# Mutating a nanobody against TusB

The target is the protein TusB from *Klebsiella pneumoniae*.

TusB sequence: MLHTLSVSPWHADIAAMLRVMDHGDDLLLLSDGVTAAIAGGRFLEILQSAPITLYVLQDDVDARGLAGQIADSVGRVSYTDFVRLTVKHAGQLAW

Starting nanobody, numbered sequentially along the chain: EVQLVESGGGVVQPGGSLRLSCAASGFAFSKDVMYWYRQAAGIERELIASIYTDDLTTYVDSVKGRFTISRDNSENTMYLQMNSLRAEDTGLYYCAKRRPYKPGEFGSPDDLYYWGQGTLVTVSS

Folding the sequences together gives this model.
């Protein structure tokens, strides 16, 4: 399953997200959701407890001026990589 | 090089207690989130407790009130105090920390964390 988060983690039910994520799922942070990947942030620390890979869309990070603040544990992906993630998984779940 | 070494596992009766240790090296221990996972036979590893950089702790519901995670930053050691042990607590117990993302390929779940070797806890009468 590919999960996506496009809103600020302050406006999302992170606990519900963690309950439905399984081993082998990916989480892609988009739009305002990229703020969940800020290094040292509480949301990042919580999300890293899940057995899933975290990604941010690089263009959305750059648009917000956050490039220097994204933690090194989070993969930075192009739009091409985003397309590859959608192909990798049979389904998607938006949050 | 990141190294995590668990110890303290053993055989104990239901209702008993054990204290697990995780000796850590190769990173700034006090600056990182640390985790305890467990794995019963035939089941995927399960997160059971976390200790954050400000020493806030969280637990999965099945261990709340029975298990306590802690750490001693001067000794680079994390602990799990396990009380009121039950048969379902039997399993291999691992300490873990999140590894940096490796560029160039999509990660696998097995590459998300540095893991120790595990320490076996058996709860049986």
């Amino acid at each position: 399953m590919l999960h996506t988060l496009s809103v600020s983690p302050w406006h999302a039910d992170i606990a519900a997200m963690l309950r439905v994520m399984d081993h082998g799922d990916d989480l892609l942070l988009l739009s305002d959701g990229v703020t969940a990947a800020i290094a040292g942030g509480r949301f990042l620390e919580i999300l890293q407890s899940a057995p899933i890979t975290l990604y941010v869309l690089q263009d959305d990070v750059d648009a917000r001026g956050l490039a220097g603040q994204i933690a090194d544990s989070v993969g930075r992906v192009s739009y091409t990589d985003f397309v590859r993630l959608t192909v990798k998984h049979a389904g998607q779940l938006a949050w | 090089e990141v190294q995590l070494v668990e110890s303290g596992g053993g055989v104990v009766q239901p209702g008993g207690s054990l204290r697990l240790s995780c000796a850590a090296s190769g990173f700034a221990f006090s600056k990182d989130v640390m985790y305890w996972y467990r794995q019963a036979a035939g089941i995927e590893r399960e997160l059971i407790a976390s200790i954050y950089t400000d020493d806030l702790t969280t637990y999965v519901d099945s261990v709340k009130g029975r298990f306590t995670i802690s750490r001693d930053n001067s000794e680079n050691t994390m602990y799990l105090q396990m009380n009121s042990l039950r048969a379902e607590d039997t399993g291999l117990y691992y300490c873990a920390k999140r590894r940096p993302y490796k560029p160039g390929e999509f990660g696998s779940p097995d590459d998300l964390y540095y893991w120790g070797q595990g320490t076996l806890v058996t709860v049986s009468s």

Every structure here, and every verdict on whether binding rises, falls or holds, is computed rather than measured.

## Y52K+T53K

With two lysines in CDR2, is the nanobody predicted to bind more or less avidly? Apparently neither. The starting design has no reliable placement on TusB, and neither does this variant. The starting design remains the template, the best design so far, on which each trial builds.

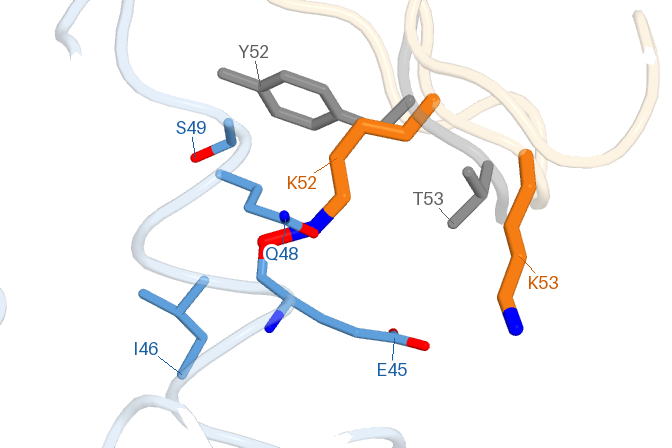
Y52K+T53K near TusB Glu45, Ile46, Gln48 and Ser49, with old side chains overlaid in gray, new ones in orange and target residues in blue. In every panel, a dashed line is a polar contact in that particular model; a bond that most other predictions lack is treated as absent in the text.

## Y101H+F106E+G107D

Is this CDR3 combination likely to strengthen binding? No, it is predicted to be neutral. The loop becomes more polar and acidic, but the nanobody still finds no convincing site. The template is unchanged.

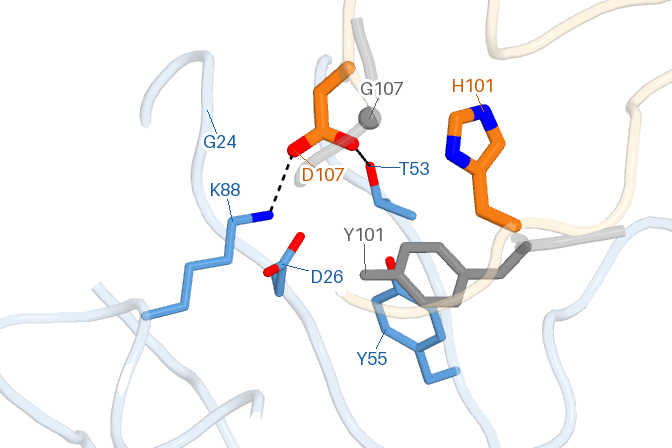
Y101H and G107D near TusB Gly24, Asp26, Thr53, Tyr55 and Lys88.

## Y35S+L56D+R98H

Does this set, one mutation per CDR, help, hurt or do nothing? Nothing, by the prediction. With no trustworthy complex before or after, there are no contacts to interpret, and the mutations are dropped.

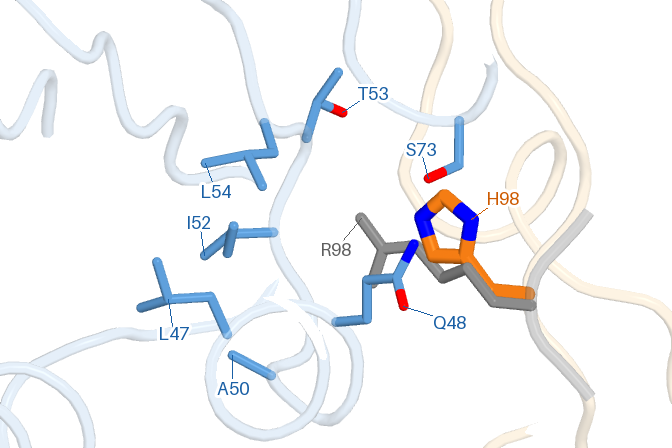
R98H near TusB Gln48, Ala50 and Ile52.

## T58N+Y101L+F106I

After these three mutations, is modelled binding tighter or looser? Tighter, it seems, and the nanobody now has a defined position. In CDR3, Leu101 rests against TusB Gly75, while its backbone hydrogen-bonds to TusB Arg76 and the backbone of Asp72. The nanobody's Ile106 makes a hydrophobic contact with TusB Leu85.

Aliphatic side chains may fit here more easily than the old rings, and Asn58 in CDR2 makes no lasting contact, but no mutation is tested alone. All three enter the template.

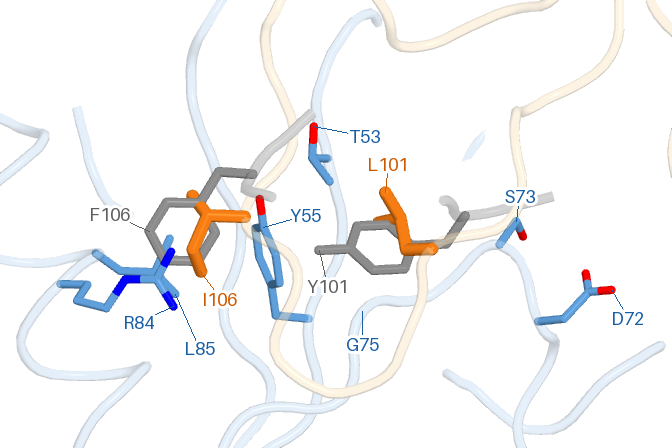
Y101L and F106I near TusB Tyr55, Asp72, Gly75, Arg84 and Leu85.

## E105L+P109N

Is this CDR3 pair likely to strengthen binding? No, it is predicted to weaken it greatly. The template's Glu105 only grazes TusB Tyr55, while its Pro109 lies against TusB His23 and Gly24. After mutation, the nanobody's placement becomes uncertain. Losing proline's rigidity may contribute, though the lost charge could also matter. Neither mutation is kept.

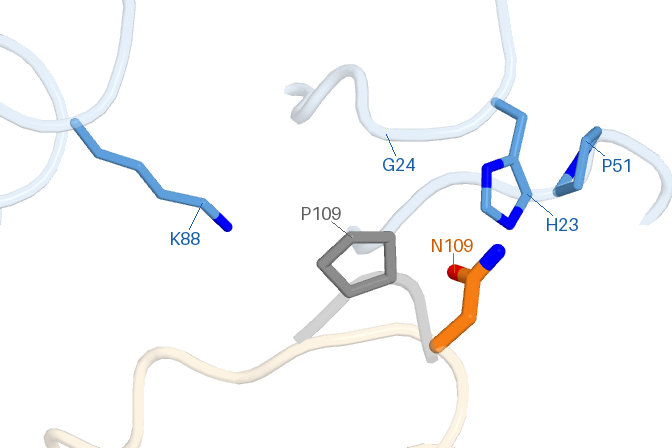
P109N near TusB His23, Gly24, Pro51 and Lys88.

## G107R+P109A

How does this pair rate: helpful, harmful or neutral? Very harmful, in the prediction. The template's Gly107 hydrogen-bonds through its backbone to TusB Tyr55 and Lys88. With a long, charged arginine there and the Pro109 ring gone, no dependable complex emerges, perhaps because CDR3 changes shape. The template stands.

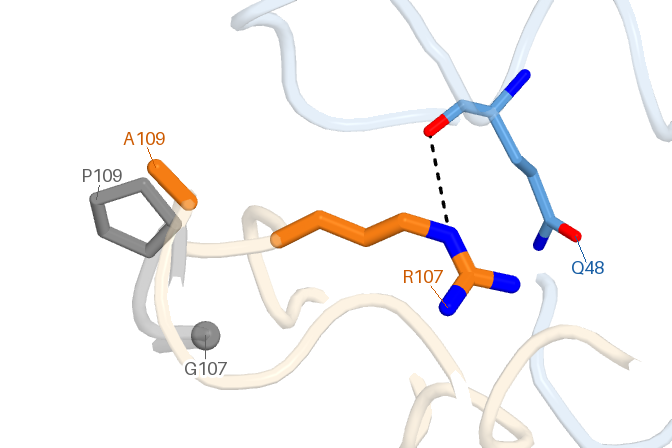
G107R+P109A with TusB Gln48.

## R98L+G107Q+P109Y

With these CDR3 mutations, does the nanobody bind more or less avidly? Apparently neither: predicted binding is about the same, although the nanobody sits differently.

The template's Arg98 hydrogen-bonds to the backbone of TusB Gln48, Ala50 and Ile52, which a leucine side chain cannot do. Leu98 instead touches TusB Ala15 and Ile46, and the new Tyr109 meets TusB Trp10, Arg42 and Phe43. The nanobody's Gln107 has no stable partner. The new hydrophobic contacts may offset the lost bonds, but without a gain the template stays.

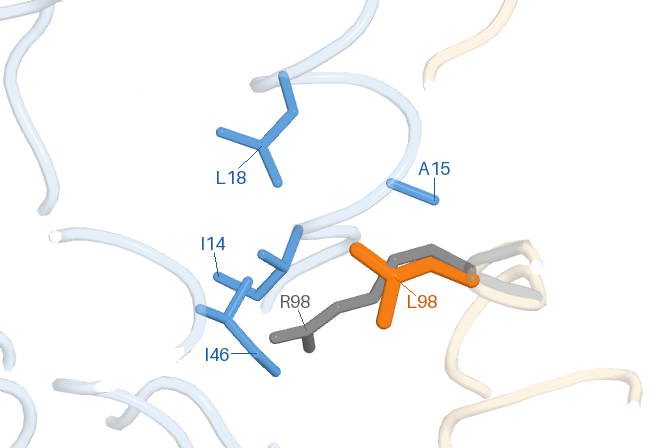
R98L near TusB Ile14, Ala15, Leu18 and Ile46.

## Y52F+G107P+S108T

Are these mutations likely to strengthen binding? Yes, and the predicted gain is large. In CDR2, Tyr52 leans on TusB Glu45, whereas Phe52, lacking the hydroxyl, settles against Arg42, Ile46 and Ser49 along a TusB helix. In CDR3, Pro107 trades glycine's backbone hydrogen bonds for packing against Thr53 and Tyr55 on a TusB strand. Nanobody position 108 has no consistent contact either way.

Elsewhere, the nanobody's Leu47 and Leu101 pick up TusB Pro51 and Ser73 respectively, while its Pro109 leaves TusB Gly24. Better nonpolar packing and a stiffer loop plausibly share the credit. All three mutations join the template.

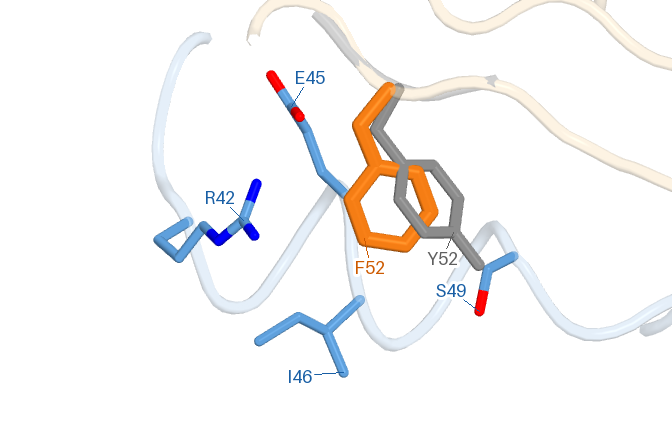
Y52F near TusB Arg42, Glu45, Ile46 and Ser49.

## V33L+T53D+P107Y

Does this trio help, hurt or make no difference? It hurts predicted binding badly. The nanobody's Thr53 hydrogen-bonds to TusB Glu45, and Asp53 loses that contact, possibly because the two acids repel. In CDR1, Leu33 touches TusB Gln48 where valine touches Glu45, and the nanobody's Phe52 swaps its three helix partners for Glu45.

The new Tyr107 regains backbone bonds to TusB Tyr55 and Lys88 but gives up proline's packing. Nothing is carried forward.

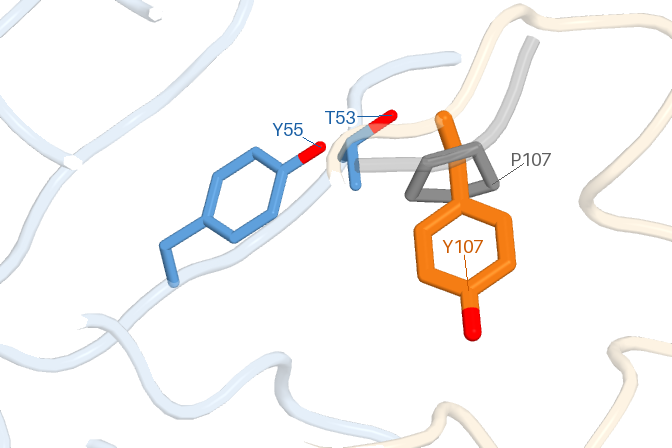
P107Y near TusB Thr53 and Tyr55.

## N58T+I106F+P107F

After these mutations, is the nanobody expected to bind more or less avidly? Much less avidly, it seems. Its Phe106 keeps isoleucine's TusB partners, Tyr55, Arg84 and Leu85, and adds Asp81. Its Phe107 forms backbone bonds to TusB Thr53 and Tyr55 but no longer packs against the tyrosine. Nanobody position 58 loses a faint contact with TusB Ser49.

Farther away, the nanobody's Tyr35 loses its hydrogen bond to the TusB Gln48 backbone, and its Leu47 leaves TusB Pro51. Two adjacent rings may push the interface out of alignment. The template is retained.

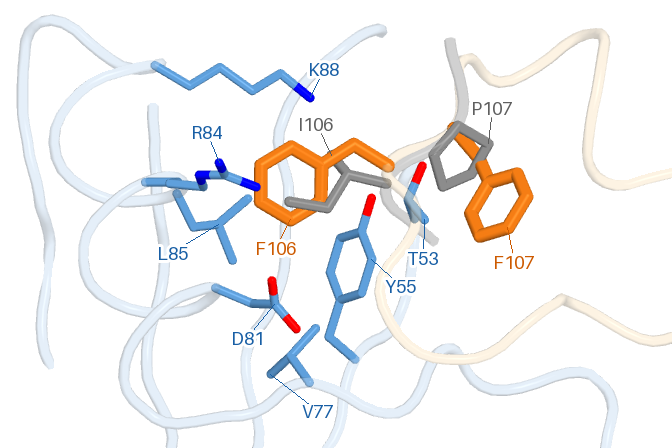
I106F and P107F near TusB Thr53, Tyr55, Asp81, Arg84 and Leu85.

## D32N+D54N+L101F

Is this combination likely to improve binding? No, it is predicted to weaken it. The template's Asp54 forms a salt bridge with TusB Arg42, despite lying near the like-charged Glu45. Neutral Asn54 engages neither, and the nanobody's Phe52 also slips off Arg42.

In CDR3, Phe101 keeps leucine's contacts and adds TusB Val74, while position 32 in CDR1 stays unengaged. The lost salt bridge is a reasonable suspect, though unproven. The template holds.

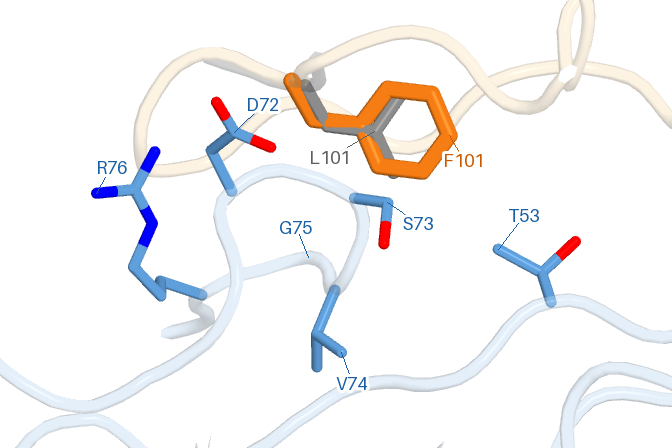
L101F near TusB Asp72, Ser73, Val74, Gly75 and Arg76.

## F52Y+D55G+L101F

Is this set helpful, harmful or neutral? Strongly harmful, according to the prediction. The restored Tyr52 still reaches TusB Arg42 and Ser49 but loses hydrophobic Ile46, and framework Leu47 parts from TusB Pro51. The nanobody's Phe101 keeps the backbone bonds and adds TusB Thr53.

Position 55 has no firm contact before or after, although glycine could loosen CDR2. The result fits a preference for Phe52 without isolating it, and the mutations are discarded.

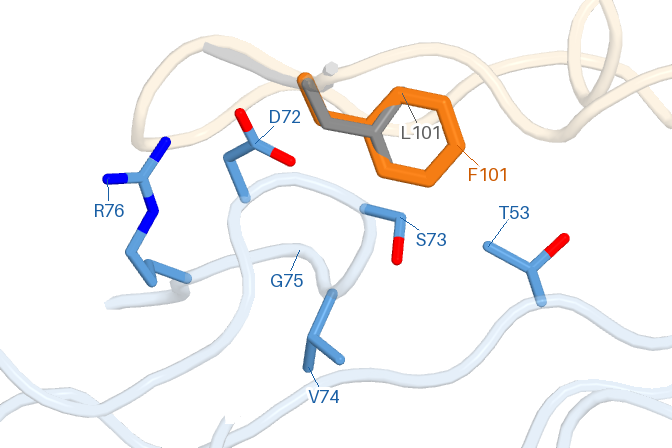
L101F near TusB Thr53, Asp72, Ser73, Gly75 and Arg76.

## S50N+F52T+R98N

Do these mutations tighten or loosen modelled binding? They seem to loosen it sharply, leaving no credible placement. The template's Ser50 only brushes TusB Ser49, but its Phe52 covers the target helix and its Arg98 makes hydrogen bonds to the target backbone. Threonine and asparagine probably lack the surface and reach to replace those two. The template stays.

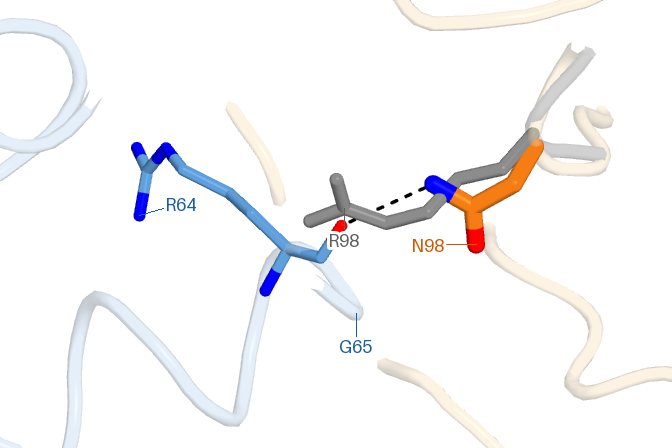
R98N near TusB Arg64 and Gly65.

## D32H+L112R

Is this pair likely to strengthen binding? Yes, the prediction improves. In CDR3, Leu112 simply touches TusB Thr53. Arg112 keeps that contact, adds TusB Ile52, and hydrogen-bonds to both Thr53 and the backbone of Pro51 on the target. The nanobody's Phe52 also gains TusB Glu45.

Arginine's nonpolar stem and hydrogen-donating tip seem suited to this spot. His32, like the aspartate before it, makes no persistent contact, but an indirect contribution remains possible. Both mutations are kept.

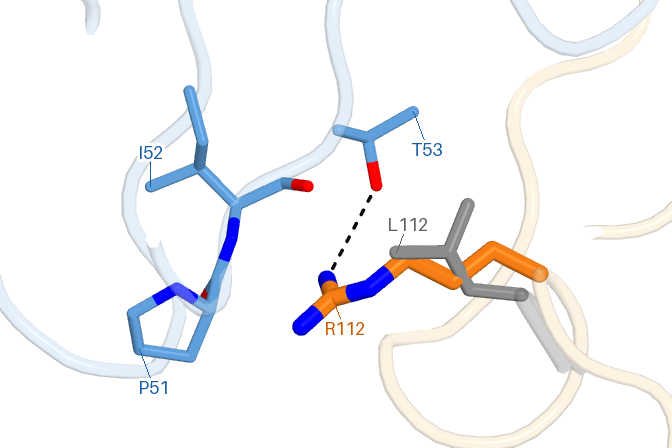
L112R near TusB Pro51, Ile52 and Thr53.

## What TusB wants from a binder

The best design overall carries D32H+Y52F+T58N+Y101L+F106I+G107P+S108T+L112R. Its interface is confidently modelled, and its predicted binding is far better than that of the start.

Final sequence: EVQLVESGGGVVQPGGSLRLSCAASGFAFSKHVMYWYRQAAGIERELIASIFTDDLTNYVDSVKGRFTISRDNSENTMYLQMNSLRAEDTGLYYCAKRRPLKPGEIPTPDDRYYWGQGTLVTVSS

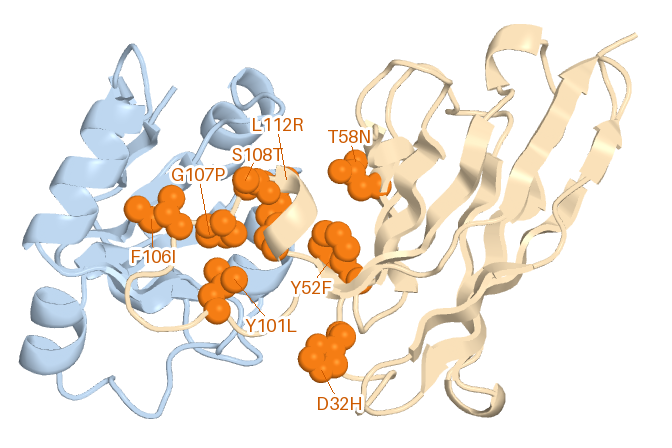
The final complex, with TusB in pale blue, the nanobody in pale orange and mutated side chains as orange spheres.

Along TusB's helix from Arg42 to Ser49, the predictions favor a nonpolar ring at nanobody position 52, a small neutral hydrogen-bonding residue at 53 facing TusB Glu45, and an acid at 54 facing TusB Arg42. The target backbone from Gln48 to Ile52 suits long hydrogen-bond donors, supplied by the nanobody's Tyr35, Arg98 and Arg112.

In CDR3, they favor modest nonpolar side chains: Leu101 beside TusB Ser73 and Gly75, Ile106 against TusB Tyr55, Arg84 and Leu85, and Pro107 over TusB Thr53 and Tyr55. Backbone bonds from the nanobody's Leu101 and Gly104 fasten this loop to TusB Arg76.

They disfavor designs with aromatic rings at nanobody positions 101, 106 or 107, an acid at 53, no charge at 54, or short polar replacements for Phe52 and Arg98. Replacing Pro109 never accompanies a gain. Because the mutations come in groups, each of these preferences is an inference.